User: What surface of this HTH marR-type domain-containing protein does my nanobody cover?

Target: MNTGYLLMNISKQMKYQLNQALLQQGLTVQQWAVIQQLAQQIPLTAVTLSARLDMDKPTLSGIIRRLLDKQLIEKTSNPDDKRSQLLSLTDAGMTAAAAGKQTSDDLLDHVLGDLSPAEQTTLNHLLTKINASKETL

Starting nanobody: EVQLVESGGGLVQPGGSLTLSCAASGFISDFDLMAWYRQAPGKKRELVAYITSDGSTGYMKSVKGRFTISRDNAKNSVYLQMNSLRAEDTAVYYCAAVRFGSGTAYWGQGTLVTVSS

Co-folded model of the target and the binder:
Amino acid sequence: MNTGYLLMNISKQMKYQLNQALLQQGLTVQQWAVIQQLAQQIPLTAVTLSARLDMDKPTLSGIIRRLLDKQLIEKTSNPDDKRSQLLSLTDAGMTAAAAGKQTSDDLLDHVLGDLSPAEQTTLNHLLTKINASKETL
Amino acid sequence: EVQLVESGGGLVQPGGSLTLSCAASGFISDFDLMAWYRQAPGKKRELVAYITSDGSTGYMKSVKGRFTISRDNAKNSVYLQMNSLRAEDTAVYYCAAVRFGSGTAYWGQGTLVTVSS
């Protein structure tokens, strides 16, 4: 079993488990991805979100609408540019972000639980090295 | 419009246990998420544990295995069982409730937990 196959399989399992856990909180993984970007407490435009999430505009527009309907996010005017709107978390959205972070952290602890702290550090170093070689894509 | 009232805080020695209770003025089944937060002096409020309407739970790393969140829909109450308490668990503990579609989290007034020898 080679490294590439292992990475793909682990990633697939992590995405599946995260989606199942988030659905129990009433969120999809895509909704969670938007909430996580906004949890940095920096209001963002939809254009910036589309770029950061590598998500096409129709898909993102649907996710934003669903989050607005749930009142987990809100739109505000951009004081520096009236033509754009900023998106930010509501109080409910901040609570959802904190709960989702605990879910994500618990999943990561489970996935990495058989590794010692030293092994986890080595793994992070190796994955960072691999990821840096892809930054020119 | 929704009121949350915490109780059960107090002074306890390291290694001790406490049970916090949060009574809601409405049905807790109407909330998507019930949570316990805490705030130590000079620190930001942090999420300790949450429980969803379908019973799924989550915990912050430092309390996992020591704290248990639970709910009783018939009593409209949420509980936090705290075992193996440590000095760093000293904080004001807050109950919070979130209903998707409201945009606002509802908060209790807090109950003080002091862990000191």
């Amino acid at each position: 079993m080679n490294t590439g196959y292992l990475l793909m399989n682990i990633s697939k399992q992590m995405k599946y488990q995260l989606n199942q856990a988030l659905l129990q909180q009433g969120l999809t993984v895509q909704q969670w991805a938007v909430i996580q970007q906004l949890a940095q407490q920096i209001p963002l435009t939809a254009v910036t979100l589309s770029a950061r999430l590598d998500m096409d505009k129709p898909t993102l527009s649907g996710i934003i609408r669903r989050l607005l309907d749930k009142q987990l996010i809100e739109k505000t005017s951009n004081p520096d540019d009236k033509r754009s709107q900023l998106l930010s978390l509501t109080d409910a959205g901040m609570t959802a972000a904190a709960a989702g972070k605990q879910t994500s952290d618990d999943l990561l602890d489970h996935v990495l639980g058989d590794l010692s702290p030293a092994e986890q550090t080595t793994l992070n170093h190796l994955l960072t090295k691999i990821n840096a070689s892809k930054e020119t894509l | 419009e929704v009121q949350l009232v915490e109780s059960g805080g107090g002074l306890v020695q390291p290694g001790g246990s406490l049970t916090l209770s949060c009574a809601a003025s409405g049905f807790i089944s109407d909330f998507d998420l019930m949570a316990w937060y805490r705030q130590a002096p000079g620190k930001k409020r942090e999420l300790v544990a949450y429980i969803t309407s379908d019973g799924s739970t989550g915990y912050m790393k430092s309390v996992k295995g020591r704290f248990t969140i639970s709910r009783d829909n018939a009593k409209n109450s949420v509980y936090l069982q705290m075992n193996s308490l440590r000095a760093e668990d000293t904080a004001v503990y807050y109950c919070a409730a979130v209903r998707f579609g409201s945009g606002t989290a509802y908060w209790g007034q807090g109950t003080l937990v002091t862990v000191s020898s």

Expert: A mostly helical patch: target Q24 and Q25, K70 to L72, and one face of the stretch from T90 to around D106. All structures and binding outcomes here are computed, and none has been measured. Numbering runs sequentially along each chain, with no antibody scheme. Mutations are always in the binder and are made on the baseline, the best design so far.

User: Take Y59->H with G103->Y. In CDR2, Y59 has a backbone hydrogen bond to target Q102; in CDR3, G103 grazes target Q71 and T90 to A92. Does this design at least match the baseline?

Expert: No, it is predicted to fall short, with no reliable placement on the target. Tyrosine may be too bulky for the space around glycine, though either mutation could be responsible.

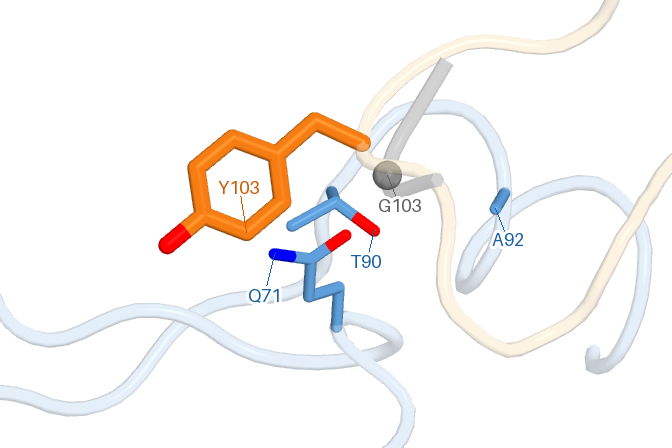
G103->Y near target Q71, T90 and A92, with the old side chain gray, the new one orange and target residues blue. Each close-up shows one of several predicted models, with close polar atoms joined by dashes; the text goes by what most predictions agree on, which may be fewer bonds.

User: T52 in CDR2 rests against target Q25, and T104 in CDR3 brushes target D91 and A92. Would T52->R with T104->R lose grip?

Expert: Yes, its predicted grip loosens. The binding arrangement becomes uncertain, perhaps because a long, charged arginine fits poorly where the compact T52 sits.

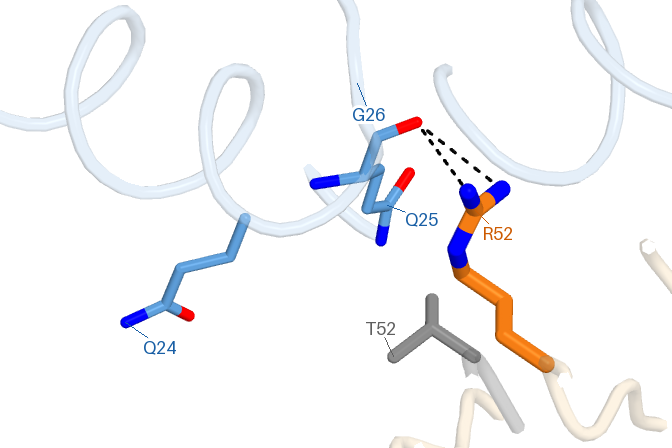
T52->R beside target Q24, Q25 and G26.

User: L33 in CDR1 leans on target T95. Would ordering L33->Q, plus T52->I beside target Q25, give me a better binder?

Expert: No, a worse one is predicted, without a dependable pose. Glutamine may spoil a nonpolar contact, while isoleucine removes a hydroxyl beside a polar target residue.

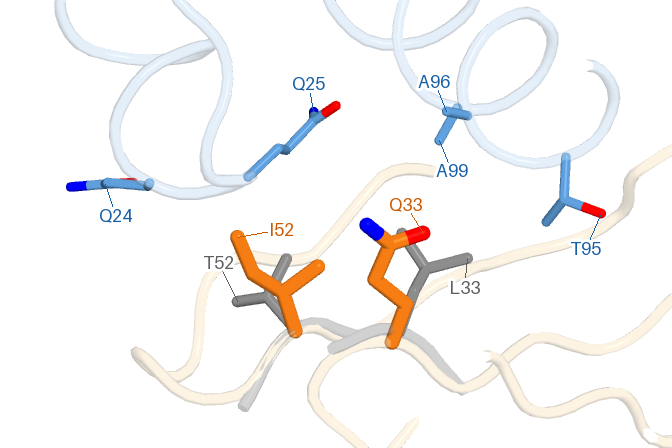
L33->Q and T52->I overlaid on the baseline pose, near target Q25, T95 and A99.

User: Consider D54->T, Y59->I, G101->L and T104->W. D54 in CDR2 skims target Q24, and G101 in CDR3 hydrogen-bonds through its backbone to target K70 and Q71. Does this reach the baseline's level?

Expert: No, it ranks lower in the predictions, and its contacts are unresolved. Glycine allows backbone shapes that leucine resists, which may matter at binder position 101.

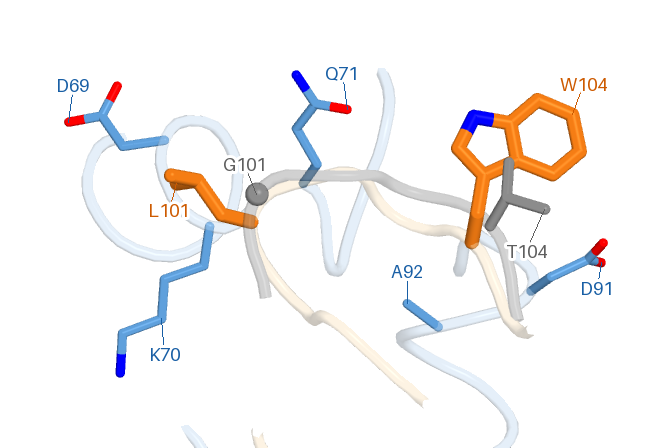
G101->L and T104->W overlaid on the baseline pose, near target K70, Q71, D91 and A92.

User: Y50 in CDR2 hydrogen-bonds to target Q25 and T103 and lies against Q25, A99 and Q102. Would Y50->Q, with D54->H, Y59->N and G101->E, weaken the hold?

Expert: Yes, a weaker hold is expected, and no clear pose emerges. Disturbing hydrogen-bonding positions in both CDR2 and CDR3 may remove too much support at once.

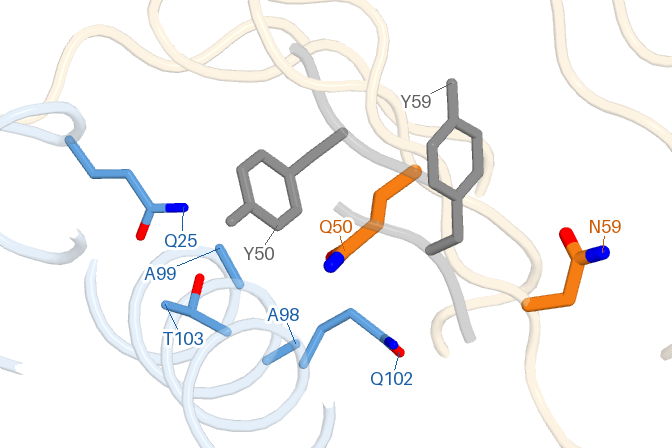
Y50->Q and Y59->N near target Q25, A99, Q102 and T103.

User: V98 in CDR3 sits against target A92 and T95. Is V98->N, with D54->R, G101->F and G103->A, a better design to order?

Expert: No, it is predicted to bind worse and cannot be placed with confidence. A polar amide may suit that small packing site poorly, and replacing both glycines could restrict the loop.

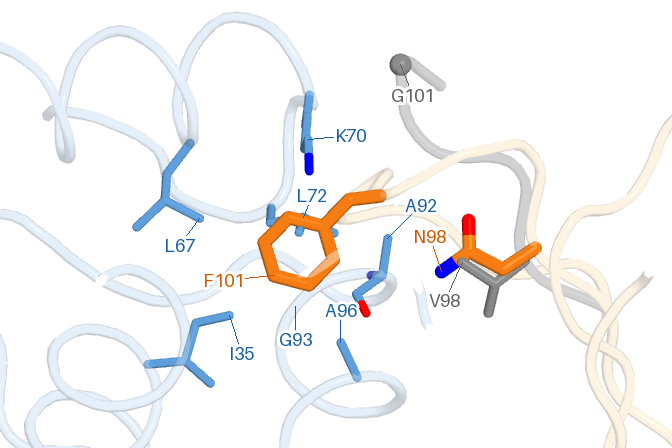
G101->F and V98->N overlaid on the baseline pose, near target K70, L72, A92 and A96.

User: L33->V shortens the side chain on target T95, and Y59->F removes a hydroxyl from the residue bonded to target Q102. Is this at least as good as the baseline?

Expert: No, it is computed to be worse, with an uncertain pose. Valine may not reach as well as leucine. The Y59 bond uses the backbone, so it gives no obvious reason to need the hydroxyl.

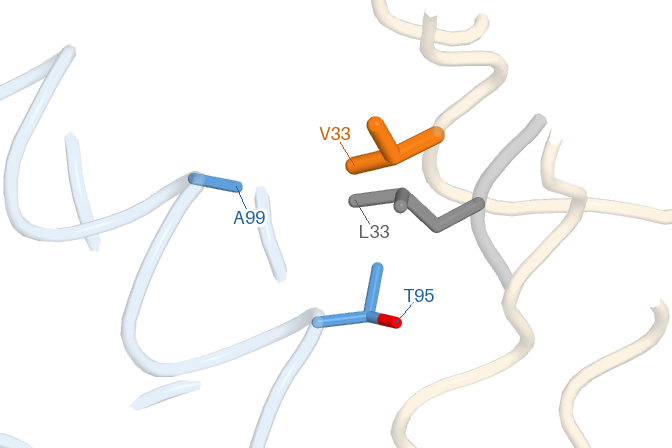
L33->V near target T95 and A99.

User: Next come Y50->H, G58->Q, V98->A and F100->Y. Y50 bridges target Q25 and T103, G58 in CDR2 grazes target Q102 and D106, V98 meets target A92 and T95, and F100 in CDR3 rests on target L72. Would the grip loosen?

Expert: No, it is predicted to tighten, and this design becomes the baseline. H50 lies against target A99 and Q102 and hydrogen-bonds to Q102, while Q58 spreads over target Q102, T103 and D106. A98 keeps valine's partners. Y100 contacts target L72 and A96 and hydrogen-bonds to the backbone of target Q25.

Elsewhere, L33 reaches target A99 and G103 bonds backbone to backbone with target D91 and A92, although Y59 loses its bond. Smaller residues at 50 and 98 may let the helix settle closer while the others add polar contacts, but no single mutation can take the credit.

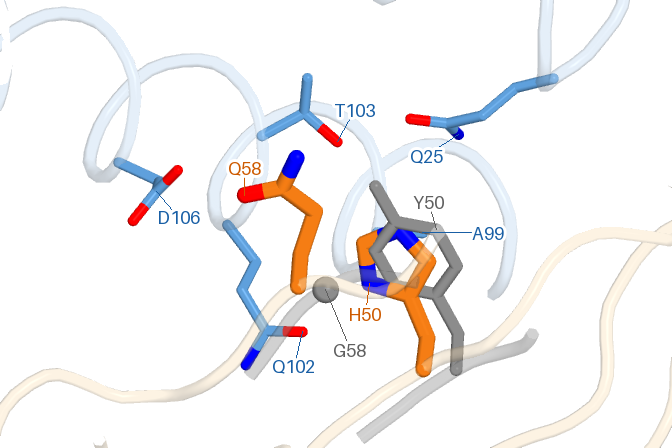
Y50->H and G58->Q near target Q25, A99, Q102, T103 and D106.

User: H50->Y and Q58->G restore the starting residues at two positions that now contact target Q102. Would that give me a better binder?

Expert: No, a far worse one is predicted, with no trustworthy pose. This suggests that H50, Q58 or both matter, and that the CDR3 mutations are insufficient alone.

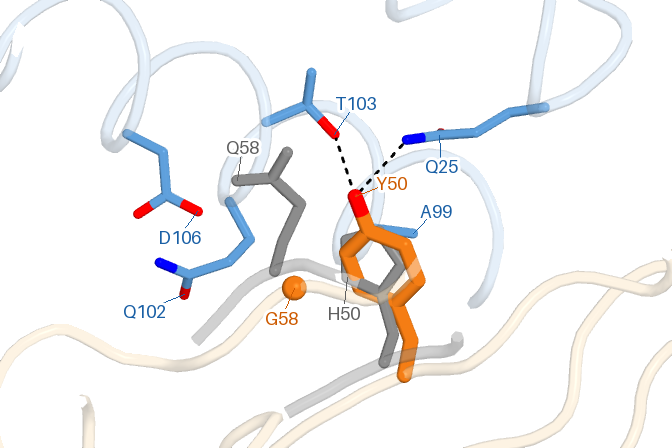
H50->Y and Q58->G near target Q25, Q102, T103 and D106.

User: Y100 links target Q25, L72 and A96, while S102 in CDR3 only brushes target Q71. Does Y100->H with S102->G keep up with the baseline?

Expert: No, it falls far short in the predictions, and its placement is unclear. Histidine may be too short to reach the target Q25 backbone, and another glycine could make the loop too flexible.

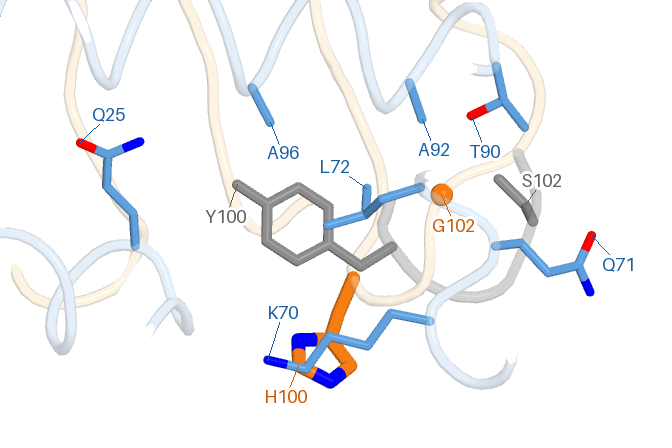
Y100->H and S102->G overlaid on the baseline pose, near target Q25, Q71, L72 and A96.

User: Would H50->Y, D54->R, Q58->G and Y100->F cost grip? They replace residues facing target Q102, Q24, D106 and Q25, respectively.

Expert: Yes, the modelled grip is far looser, with no settled arrangement. The likely costs are losing the H50 and Q58 pair and the hydroxyl of Y100.

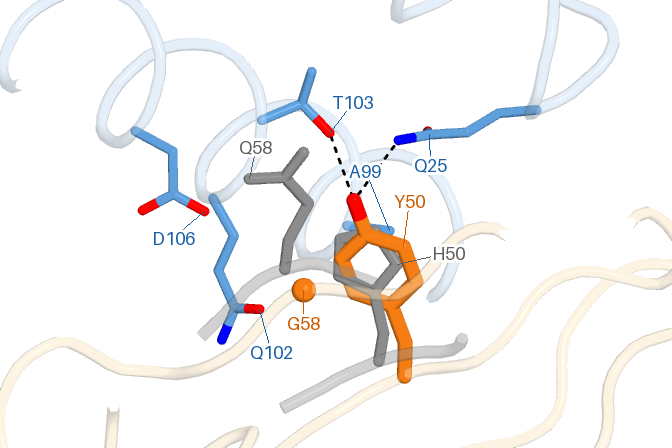
H50->Y and Q58->G beside target Q25, A99, Q102 and D106.

User: S56 in CDR2 touches and hydrogen-bonds to target Q24, and T104 grazes target A92. Would ordering S56->A with T104->K improve on what I have?

Expert: Yes, a better binder is predicted, and both mutations join the baseline. A56 still touches target Q24 without the hydrogen bond, and K104 still only grazes target A92. Lysine might complement the nearby acidic target D91, but no salt bridge appears, so the contacts leave the gain unexplained.

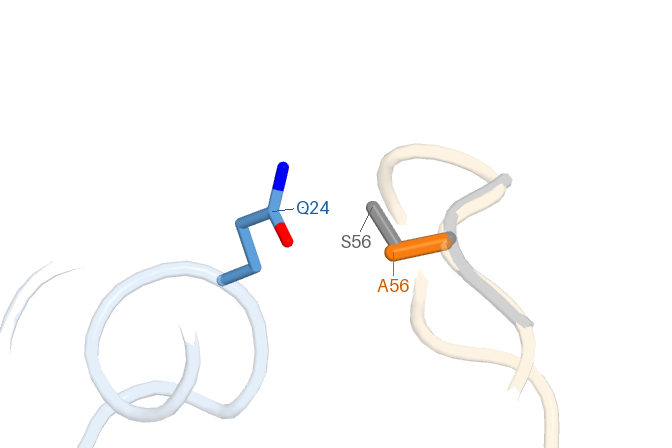
S56->A beside target Q24.

User: Y100->I replaces the ring on target L72 and A96, and G101->N alters the residue bonded to target K70 and Q71. Does that clear the bar?

Expert: No, it is predicted to miss by a wide margin and lacks a reliable pose. Isoleucine offers neither ring nor hydroxyl, and asparagine may distort the adjoining backbone.

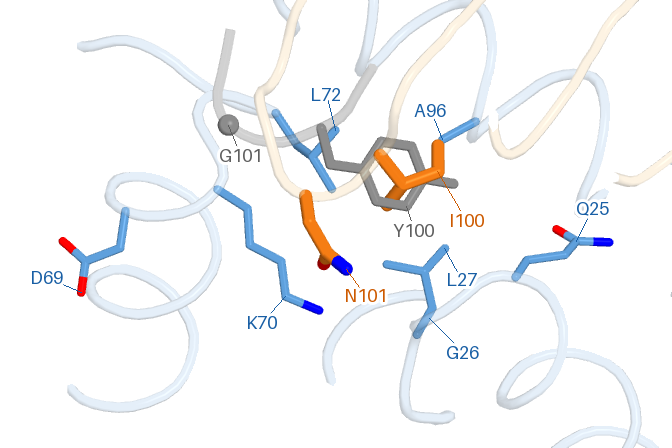
Y100->I and G101->N near target Q25, K70, L72 and A96.

User: In this baseline, H50 hydrogen-bonds to target Q102 and T103, and S102 skims target Q71. Would H50->Y with S102->A loosen the hold?

Expert: Yes, a much looser hold is expected, and the contacts cannot be read confidently. The larger tyrosine may fit poorly alongside binder Q58, though the alanine could contribute.

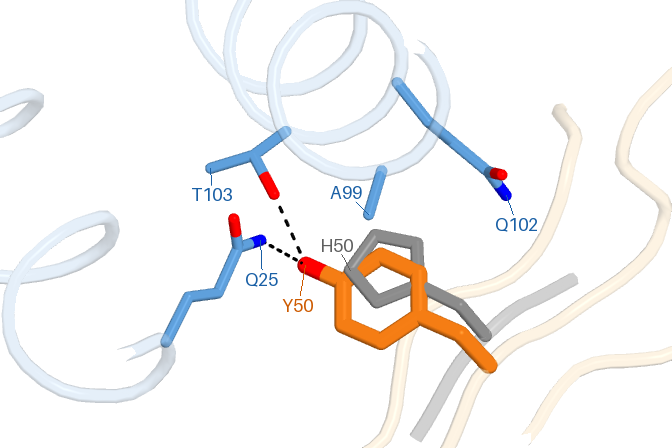
H50->Y near target Q25, A99, Q102 and T103.

User: What about H50->Y with Y100->F, changing the residues bonded to target Q102 and Q25? Is that a better binder?

Expert: No, it is predicted to be far worse, with no convincing placement. Binder Q58 remains, so it apparently cannot compensate for losing both the histidine and the Y100 hydroxyl.

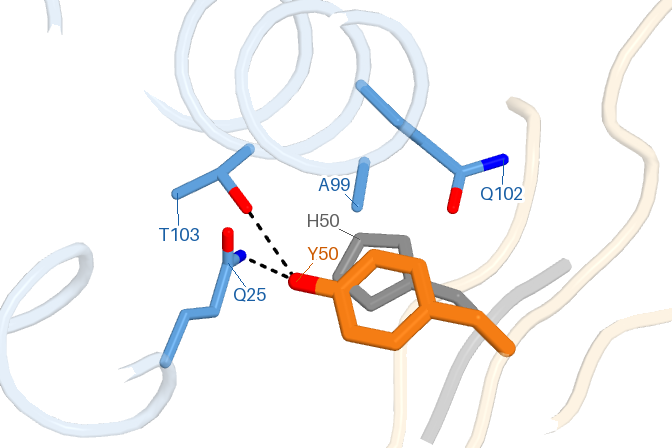
H50->Y with target Q25, A99, Q102 and T103 alongside.

User: D54 lightly touches target Q24, as R99 in CDR3 does target A92. Does D54->G with R99->S at least equal the baseline?

Expert: Yes, it is predicted to surpass it and becomes the new baseline. G54 has no persistent target contact, and S99 still just brushes target A92. In the framework, K61 gains a salt bridge to target D109, while L47 loses contact with target A99. The benefit may be indirect, through loop shape or a shift in seating.

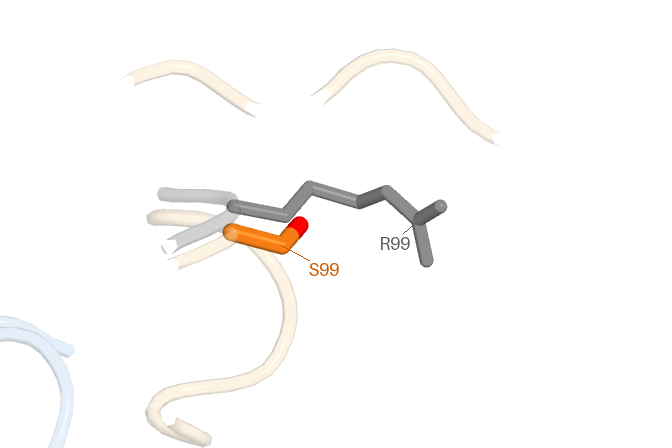
R99->S, with no target residue close enough to be drawn.

User: Take D30->S, H50->Y, Q58->G and S99->N. D30 in CDR1 has no lasting contact, H50 and Q58 both meet target Q102, and S99 skims target A92. Would this lose grip?

Expert: Yes, its predicted grip loosens, so the baseline stays. Y50 again hydrogen-bonds to target Q25 and T103, and Y59 to target Q102. However, G58 hardly reaches the target, K61 loses its packing against target D109, and Y100 loses its bond to the target Q25 backbone. The recovered bonds apparently do not repay those losses.

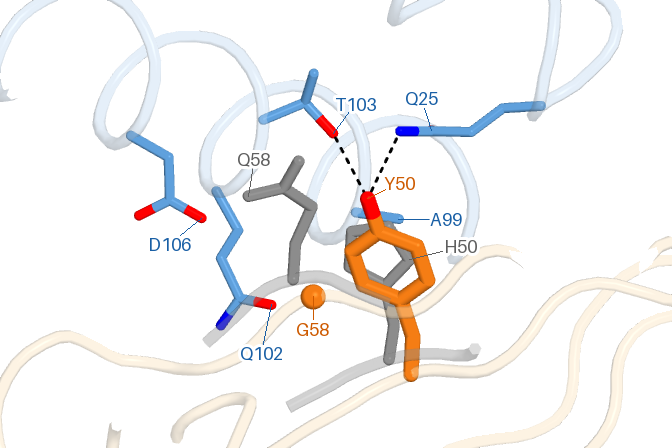
H50->Y and Q58->G near target Q25, A99, Q102, T103 and D106.

User: Which design is best overall?

Expert: The one carrying Y50->H, D54->G, S56->A, G58->Q, V98->A, R99->S, F100->Y and T104->K. It is predicted to be far better than the start, with moderate confidence in its interface.

Final nanobody: EVQLVESGGGLVQPGGSLTLSCAASGFISDFDLMAWYRQAPGKKRELVAHITSGGATQYMKSVKGRFTISRDNAKNSVYLQMNSLRAEDTAVYYCAAASYGSGKAYWGQGTLVTVSS

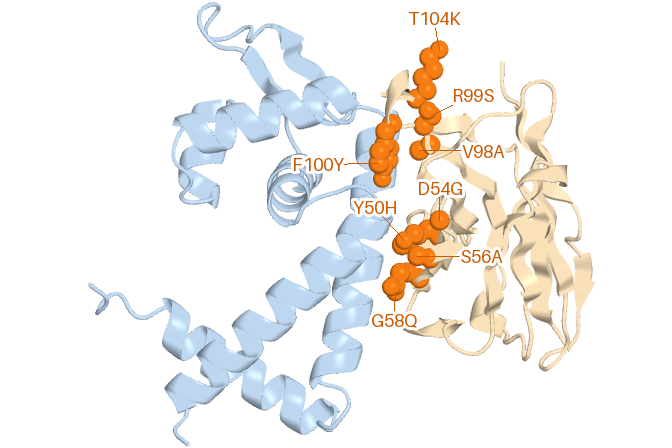
The whole final complex, with the target pale blue, the binder pale orange and side chains that differ from the start as orange spheres.

User: What does this target want from a binder?

Expert: The predictions favor polar partners around target Q102: a compact histidine at binder position 50 and glutamine at 58. In CDR3 they favor a small alanine at 98 against target A92 and T95, and tyrosine at 100, which can cover target L72 and A96 while bonding to the Q25 backbone. Binder glycines 101 and 103 supply backbone hydrogen bonds. Nonpolar binder L33 and L47 line the helix, and binder K61 and K64 pair with the acidic target D109 and D106.

The predictions disfavor returning to Y50 and G58 together, whose cost appears in more than one baseline. Designs replacing binder L33, T52, Y59, Y100, G101 or G103 also fare worse. Every mutation comes with others, so these preferences are best supported as combinations.